# Nanobody changes against a Flavobacteriaceae DUF4377 protein

The nanobody covers a surface of strands and loops on its target, a DUF4377 domain-containing protein from Flavobacteriaceae. This surface combines aromatic and aliphatic side chains with a loop carrying both positive and negative charges.

Target sequence: MALALIVILTFSNCSGDDSFEFSPDPTCGRNINFIVEVIPEGAGIVNRSEYVNSFGLNGLMPFQVIEYFAIPADGYQFIKWDLAPIADREENPISLIPCDINPVYTTVRIKAIFELREE

Starting nanobody: EVQLQASGGGFVQPGGSLRLSCAASGYTLSDRSMGWFRQAPGKEREFVSAILANRRGTTYYADSVKGRFTISRDNSKNTVYLQMNSLRAEDTATYYCAPVIRTLSGGFIPNPEYWGQGTQVTVSS

Co-folded model of the target and the binder:
């Protein structure tokens, strides 16, 4: 009786406002395949790092942060990250939070867009 | 160890101006999106402004400060600024700066390990 109640409580919260509430897993069970492309080919490189953020503004459980940093090759400049259909983003580095990604997406393609420097 | 020091607060009359500074040691600010947050007594800490780590230095503002506050960055001084004009009583708070993560929904999550004591802004006649 009491043991069954405890087990139910440990599995119970799949529907709250924040996807990572009550989860000890900093990825919130997300198993996302991130595929990185450099466009055009040879225009730069992309470095990946990751860490676990201990707190957020909203006081949520720790969550994984994946960081991508685009480094242009000589003569190129970084323009944007294309993560269609999810987002376009101009900050460099970009930070992605697996707990923040809609669970319908199991593969996220990340295109680092570079252009030749005109001047 | 990274440390961020917010400064430039003070007492000011309504309609007045202040410029806050956020200086870093052991940390290059040009590589990070940065944000200003504030906390009034008895209230939760709230977003004020952010400047992205992109070529254009794209800026964002809370609706309550839009048109009155300007965030900027001076990479040569490793410093981020918040110019606050047309100050109002409701701007009274402790102001903090921190590196931020922009969420996919467009919100900003600060890294609280880099707070400091903040700088007090008091707007009173």

All structures and binding outcomes here come from computational prediction, not measurement.

Residues belong to the binder unless marked as the target's. At the start, Arg32 in CDR1 forms a salt bridge with target Glu67, and CDR2 meets target Gln77, Glu90 and Asn92. CDR3 reaches from target Arg89 to target Phe55 and Phe63, while framework Phe37 and Arg45 rest against target Leu57.

## Ser33 to Lys and Asn54 to His

With these changes, the complex is predicted to form less readily. Lys33 in CDR1 only grazes the target, as serine does, and His54 in CDR2 loosens the packing on target Glu90. Arg102 gains a salt bridge with target Glu91, but Ala53 loses its backbone hydrogen bond to target Asn92. The starting design remains the current lead.

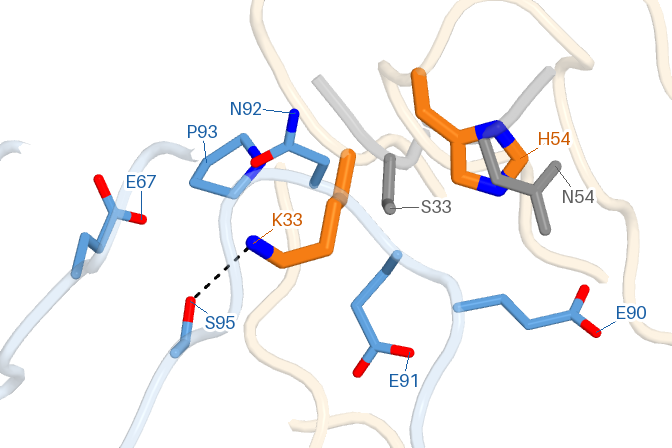
Ser33 to Lys and Asn54 to His, with old side chains gray, new ones orange and target residues, including Glu90, Glu91 and Asn92, blue. Here and below, any dashes link polar atoms that lie close in one sampled model; the discussion ignores those that don't recur across predictions.

## Ala53 to His and Ile109 to Phe

This mutant shows enhanced predicted binding. His53 in CDR2 keeps the backbone pairing with target Asn92 and adds packing and a side-chain hydrogen bond to that residue's backbone. Phe109 in CDR3 stays on target Phe63 but leaves target Gly56. Either the reinforced pairing or the aromatic contact may help, and both changes enter the current lead.

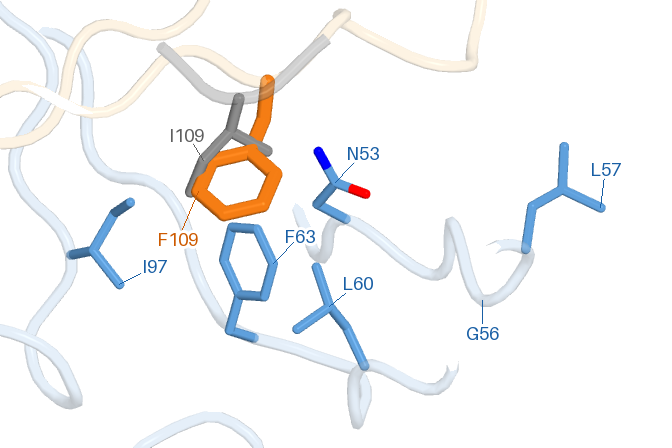
Ile109 to Phe near target Gly56, Leu60 and Phe63.

## Leu52 to Arg

Predicted affinity decreases sharply relative to the current lead. Leu52 in CDR2 lies against target Glu91; arginine forms a salt bridge there but also approaches target Arg89. The binder shifts, and His53 loses its hydrogen bonds to target Asn92. Repulsion or added length may outweigh the new charge pair.

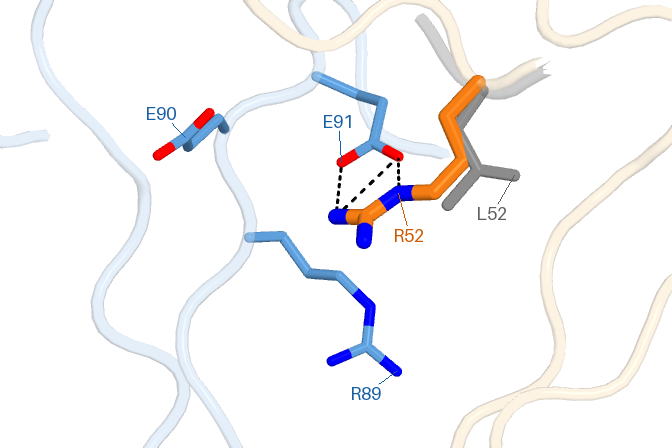
Leu52 to Arg, superposed, near target Arg89, Glu90 and Glu91.

## Asp31 to Leu and Asn111 to Phe

These changes are expected to yield a much looser binder. Leu31 in CDR1 gives up aspartate's marginal contacts. Phe111 in CDR3 still lies against target Tyr51 but cannot make asparagine's hydrogen bond to it, a plausible part of the cost.

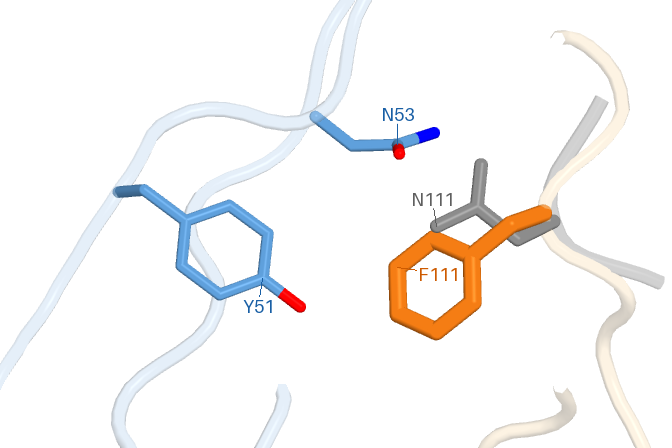
Asn111 to Phe, superposed, near target Tyr51 and Asn53.

## Leu52 to Ala and Thr103 to Tyr

Modelled binding deteriorates greatly, and the mutant cannot be placed reliably. In the current lead, Leu52 touches target Glu91, while Thr103 in CDR3 sits against target Ile97 and bonds through its backbone to target Arg89. Alanine may be too short, or tyrosine too bulky.

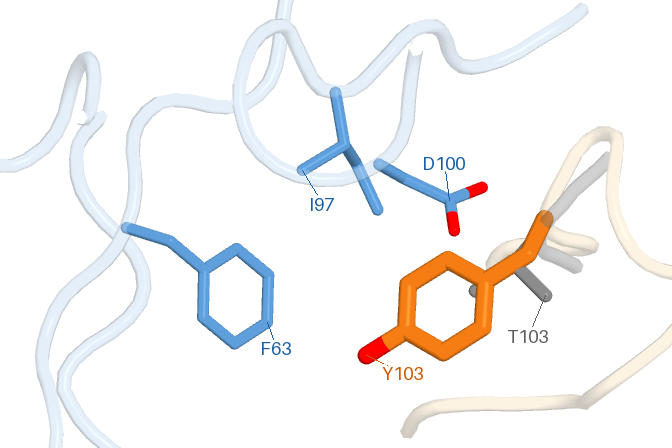
Thr103 to Tyr near target Phe63, Ile97 and Asp100.

## Arg102 to Tyr

The prediction suggests better binding. Arg102 in CDR3 forms a salt bridge with target Glu91 but presses against the like charge of target Arg89. Tyrosine gives up the bridge, keeps the packing and gains a backbone hydrogen bond to that arginine, although Leu104 loses its own. Relief of repulsion is a likely explanation. Tyr102 joins the current lead.

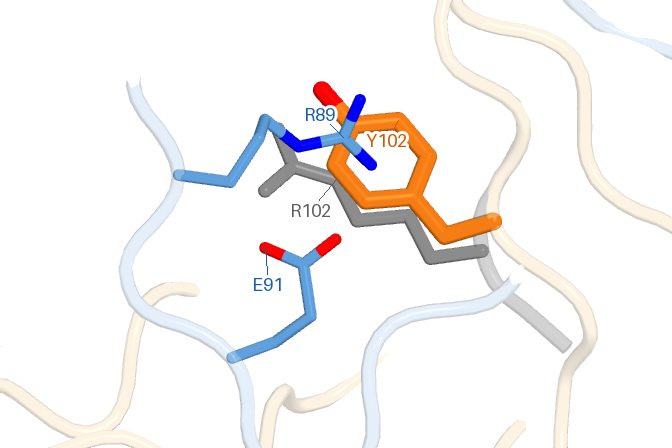
Arg102 to Tyr beside target Arg89 and Glu91.

## Ser105 to Tyr and Pro110 to Ser

With this CDR3 pair, the complex is expected to form less readily. Ser105 hydrogen-bonds to target Asp100 through both backbone and hydroxyl; tyrosine instead leans on that residue and bonds to its backbone. Ser110 loses proline's backbone bond to target Asn53 and its contact with target Phe55, perhaps because the loop is less rigid.

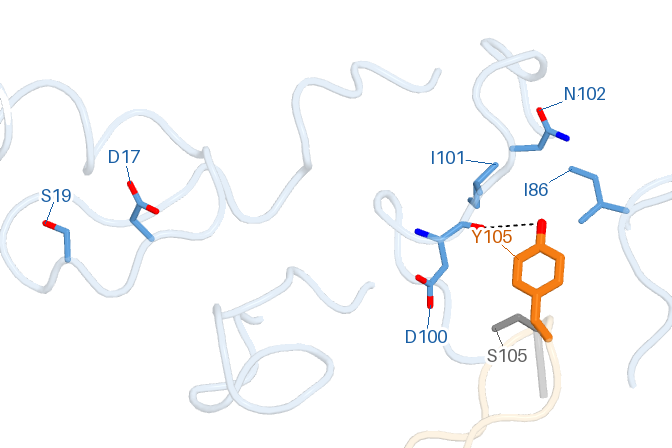
Ser105 to Tyr near target Asp100, Ile101 and Asn102.

## Leu104 to Asp and Gly107 to Lys

Predicted binding is diminished in this CDR3 mutant. Asp104 keeps the backbone bond to target Asp100 but trades leucine's contacts with target Arg89 and Leu96 for target Ile86, probably a poor neighbour for a carboxylate. Thr103 also loses its bond to target Arg89. Position 107 has no lasting contact before or after.

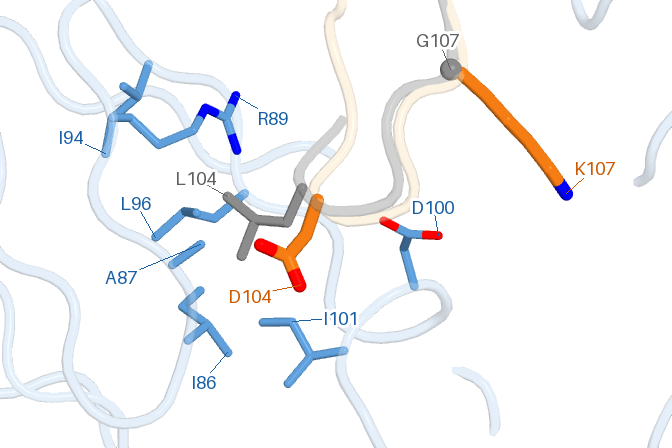
Leu104 to Asp and Gly107 to Lys near target Ile86, Arg89 and Leu96.

## Arg55 to Ser

Computed affinity decreases against the current lead. Arg55 in CDR2 lies along target Ile79, whereas serine finds no stable partner. The reach of the long side chain seems to matter here.

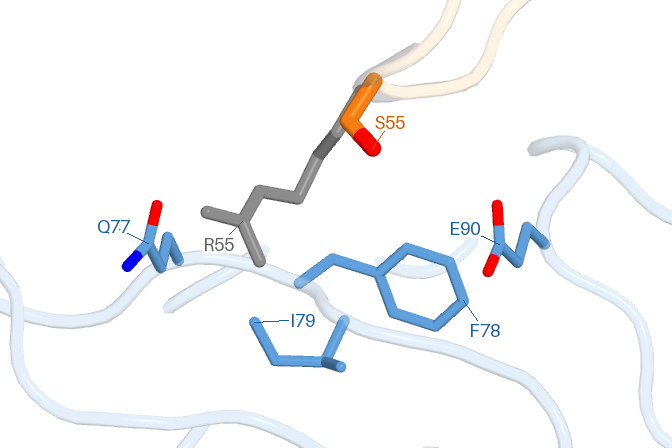
Arg55 to Ser near target Gln77 and Ile79.

## Arg56 to Leu

This change is predicted to yield a far looser binder. Leucine removes the CDR2 salt bridge with target Glu90 and offers nothing in its place. The binder moves, and Arg32 loses its bridge with target Glu67, suggesting that Arg56 helps set the overall orientation.

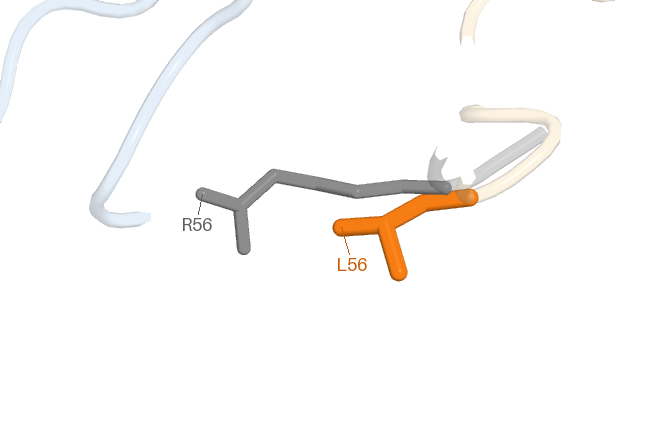
Arg56 to Leu, superposed, with no target residue close enough to draw.

## Tyr102 to Phe and Asn111 to Asp

Predicted binding deteriorates severely, with no dependable bound arrangement. The changes remove a hydroxyl from the ring beside target Arg89 and put a charge on the hydrogen-bond partner of target Tyr51. Both look conservative, and the earlier contacts do not explain so large a loss.

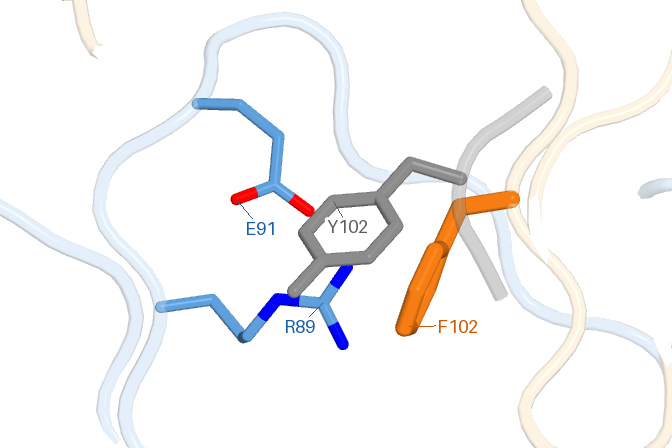
Tyr102 to Phe, superposed, beside target Arg89 and Glu91.

## Leu104 to Met and Gly107 to Phe

Modelling suggests much poorer binding. Met104 keeps target Leu96 and reaches target Leu83 and Ile86, but loses the packing on target Arg89 and the backbone bond to target Asp100. Phe107 finds no regular partner, and the binder repositions. The new hydrophobic contacts apparently do not compensate.

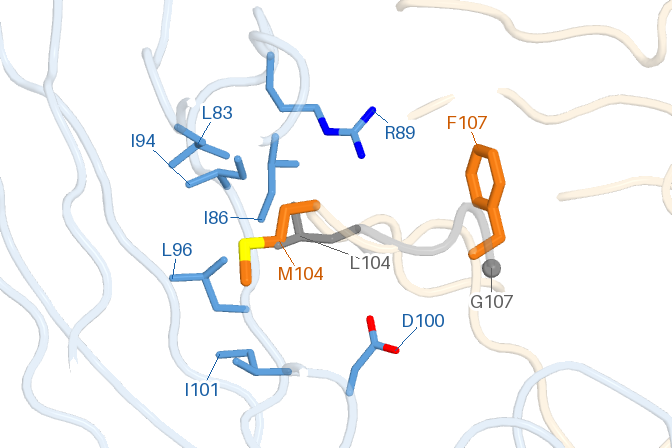
Leu104 to Met and Gly107 to Phe near target Leu83, Ile86 and Leu96.

## Ser33 to Trp and Arg56 to Lys

After these changes, the complex is predicted to form far less readily, and its geometry is uncertain. Tryptophan may crowd the spot where Ser33 brushes target Glu91. Lysine keeps the charge of Arg56 but may not reproduce its bridge with target Glu90.

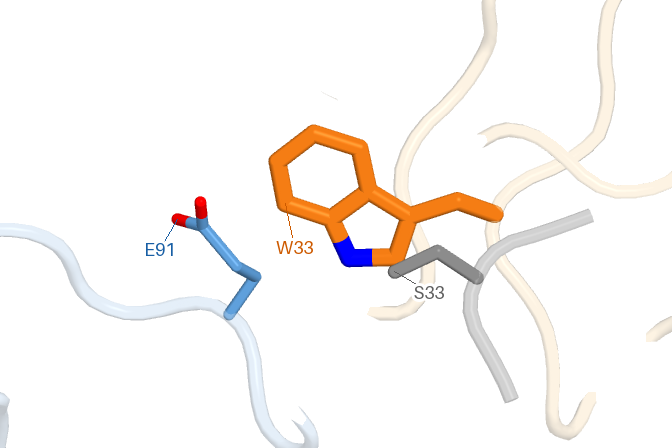
Ser33 to Trp near target Glu91.

## Ile101 to Leu and Phe108 to Met

This CDR3 mutant has greatly diminished predicted binding and no trustworthy placement. Ile101 nestles among target Tyr51, Asn53 and Val65, where its branching may matter. Phe108 has no consistent target contact, so any effect there may be through loop shape.

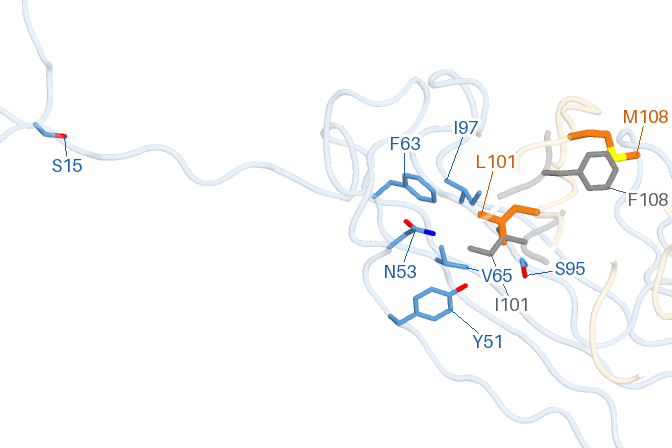
Ile101 to Leu and Phe108 to Met near target Tyr51, Asn53 and Val65.

## Tyr102 to Asp and Asn111 to Val

Expected affinity falls steeply from the current lead, and no reliable complex emerges. Aspartate could complement target Arg89 in charge, but it removes the ring that packs there. Valine cannot make the side-chain hydrogen bond to target Tyr51. Either loss could be responsible.

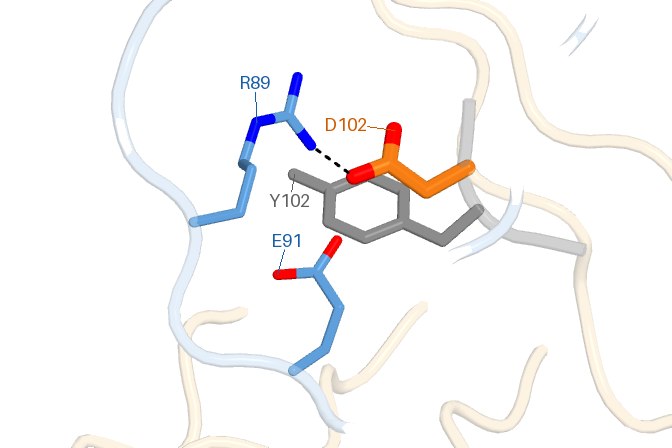
Tyr102 to Asp beside target Arg89 and Glu91.

## Gly106 to Gln

This change yields a much looser binder in the prediction, with no settled position on the target. Gly106 makes no persistent contact, so lost contacts do not explain it. CDR3 may need glycine's small size or backbone freedom.

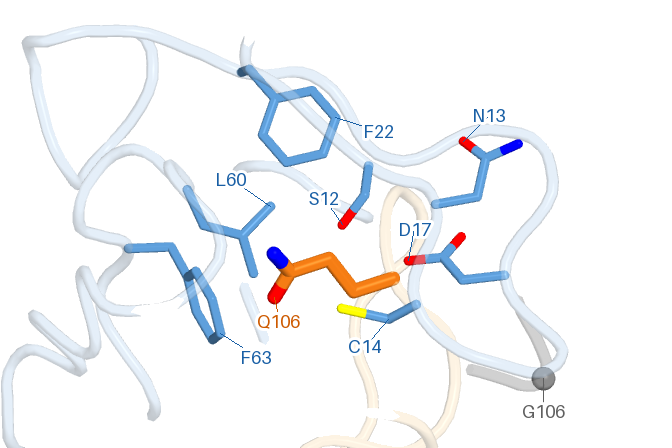
Gly106 to Gln, superposed, near target Phe22, Leu60 and Phe63.

## Gly106 to Tyr and Phe109 to Tyr

Computed binding deteriorates markedly. Tyr106 reaches target Leu60, and Tyr109 adds target Asn53 to the existing contacts with target Leu60 and Phe63. However, the binder shifts, Ile101 leaves target Tyr51, and Thr103 and Leu104 release target Arg89. This fits a need for Gly106, though Tyr109 may contribute.

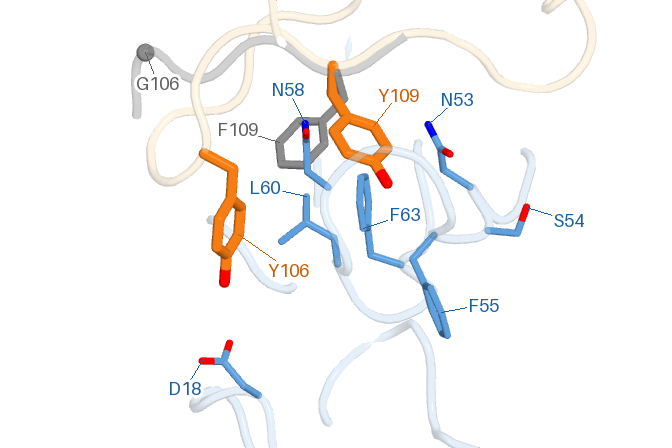
Gly106 to Tyr and Phe109 to Tyr near target Asn53, Leu60 and Phe63.

## Pro112 to Glu and Glu113 to Gln

The prediction points to better binding. Pro112 in CDR3 rests on target Asn53 and Phe55. Glu112 instead bonds through its backbone to target Asn53, and through its side chain to the hydroxyl of target Ser54 and the backbone of target Ser54 and Gly56. Gln113 meets target Tyr51, where glutamate has no stable contact. Together these gains plausibly outweigh the packing that positions 110 and 112 lose on target Phe55. Both changes are kept.

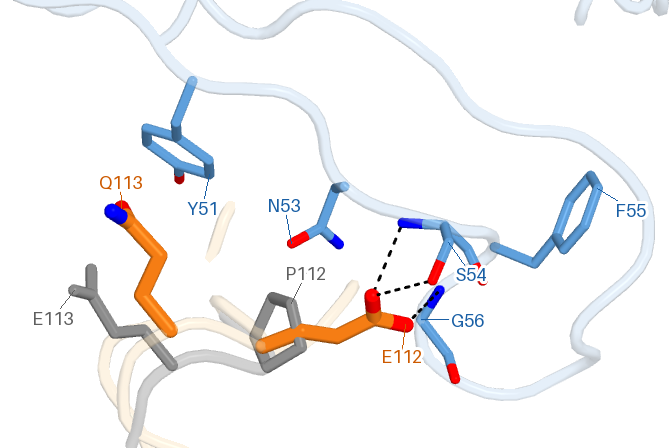
Pro112 to Glu and Glu113 to Gln near target Tyr51, Asn53, Ser54 and Gly56.

## The resulting design and the target's preferences

The best design carries Ala53 to His, Arg102 to Tyr, Ile109 to Phe, Pro112 to Glu and Glu113 to Gln. It is predicted to bind far better than the start, with a confidently modelled interface.

Final sequence: EVQLQASGGGFVQPGGSLRLSCAASGYTLSDRSMGWFRQAPGKEREFVSAILHNRRGTTYYADSVKGRFTISRDNSKNTVYLQMNSLRAEDTATYYCAPVIYTLSGGFFPNEQYWGQGTQVTVSS

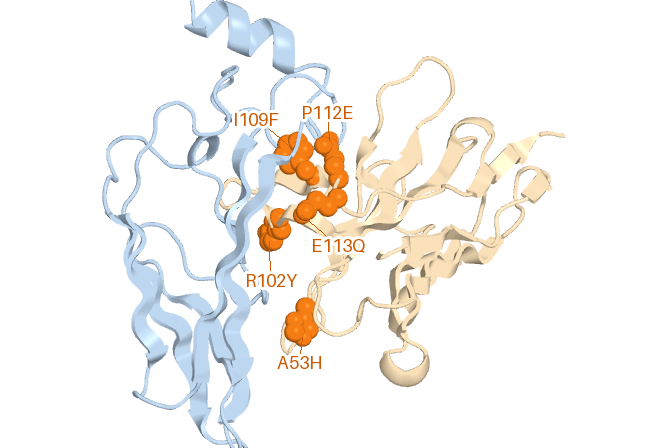
The whole final complex, with the target pale blue, the binder pale orange and side chains that differ from the start as orange spheres.

Along the target's charged loop, the predictions favor a neutral tyrosine at 102 against target Arg89, the only gain traced to a single change. They also favor leucine at 52 on target Glu91 and a hydrogen-bonding histidine at 53 on target Asn92. Long arginines suit 55 and 56, although the bridge from Arg56 to target Glu90 is not evident in the final model. Arg32 retains its pairing with target Glu67.

Elsewhere in CDR3, the favored side chains are hydrophobic Ile101, Leu104 and Phe109, facing target Val65, Leu96 and Phe63 respectively. Small, polar Thr103 and Ser105 hold target Arg89 and Asp100, while Pro110 and the polar Asn111, Glu112 and Gln113 follow the target from Tyr51 to Leu57. Most of these preferences rest on paired changes and are less certain individually.

The predictions disfavor positive charge at 52 or 102 beside target Arg89, shortening Arg55 or Arg56, and replacing Gly106. Every pair that alters Leu104 or Asn111 also fares worse, as do mutants that gain contacts at the price of shifting the binder.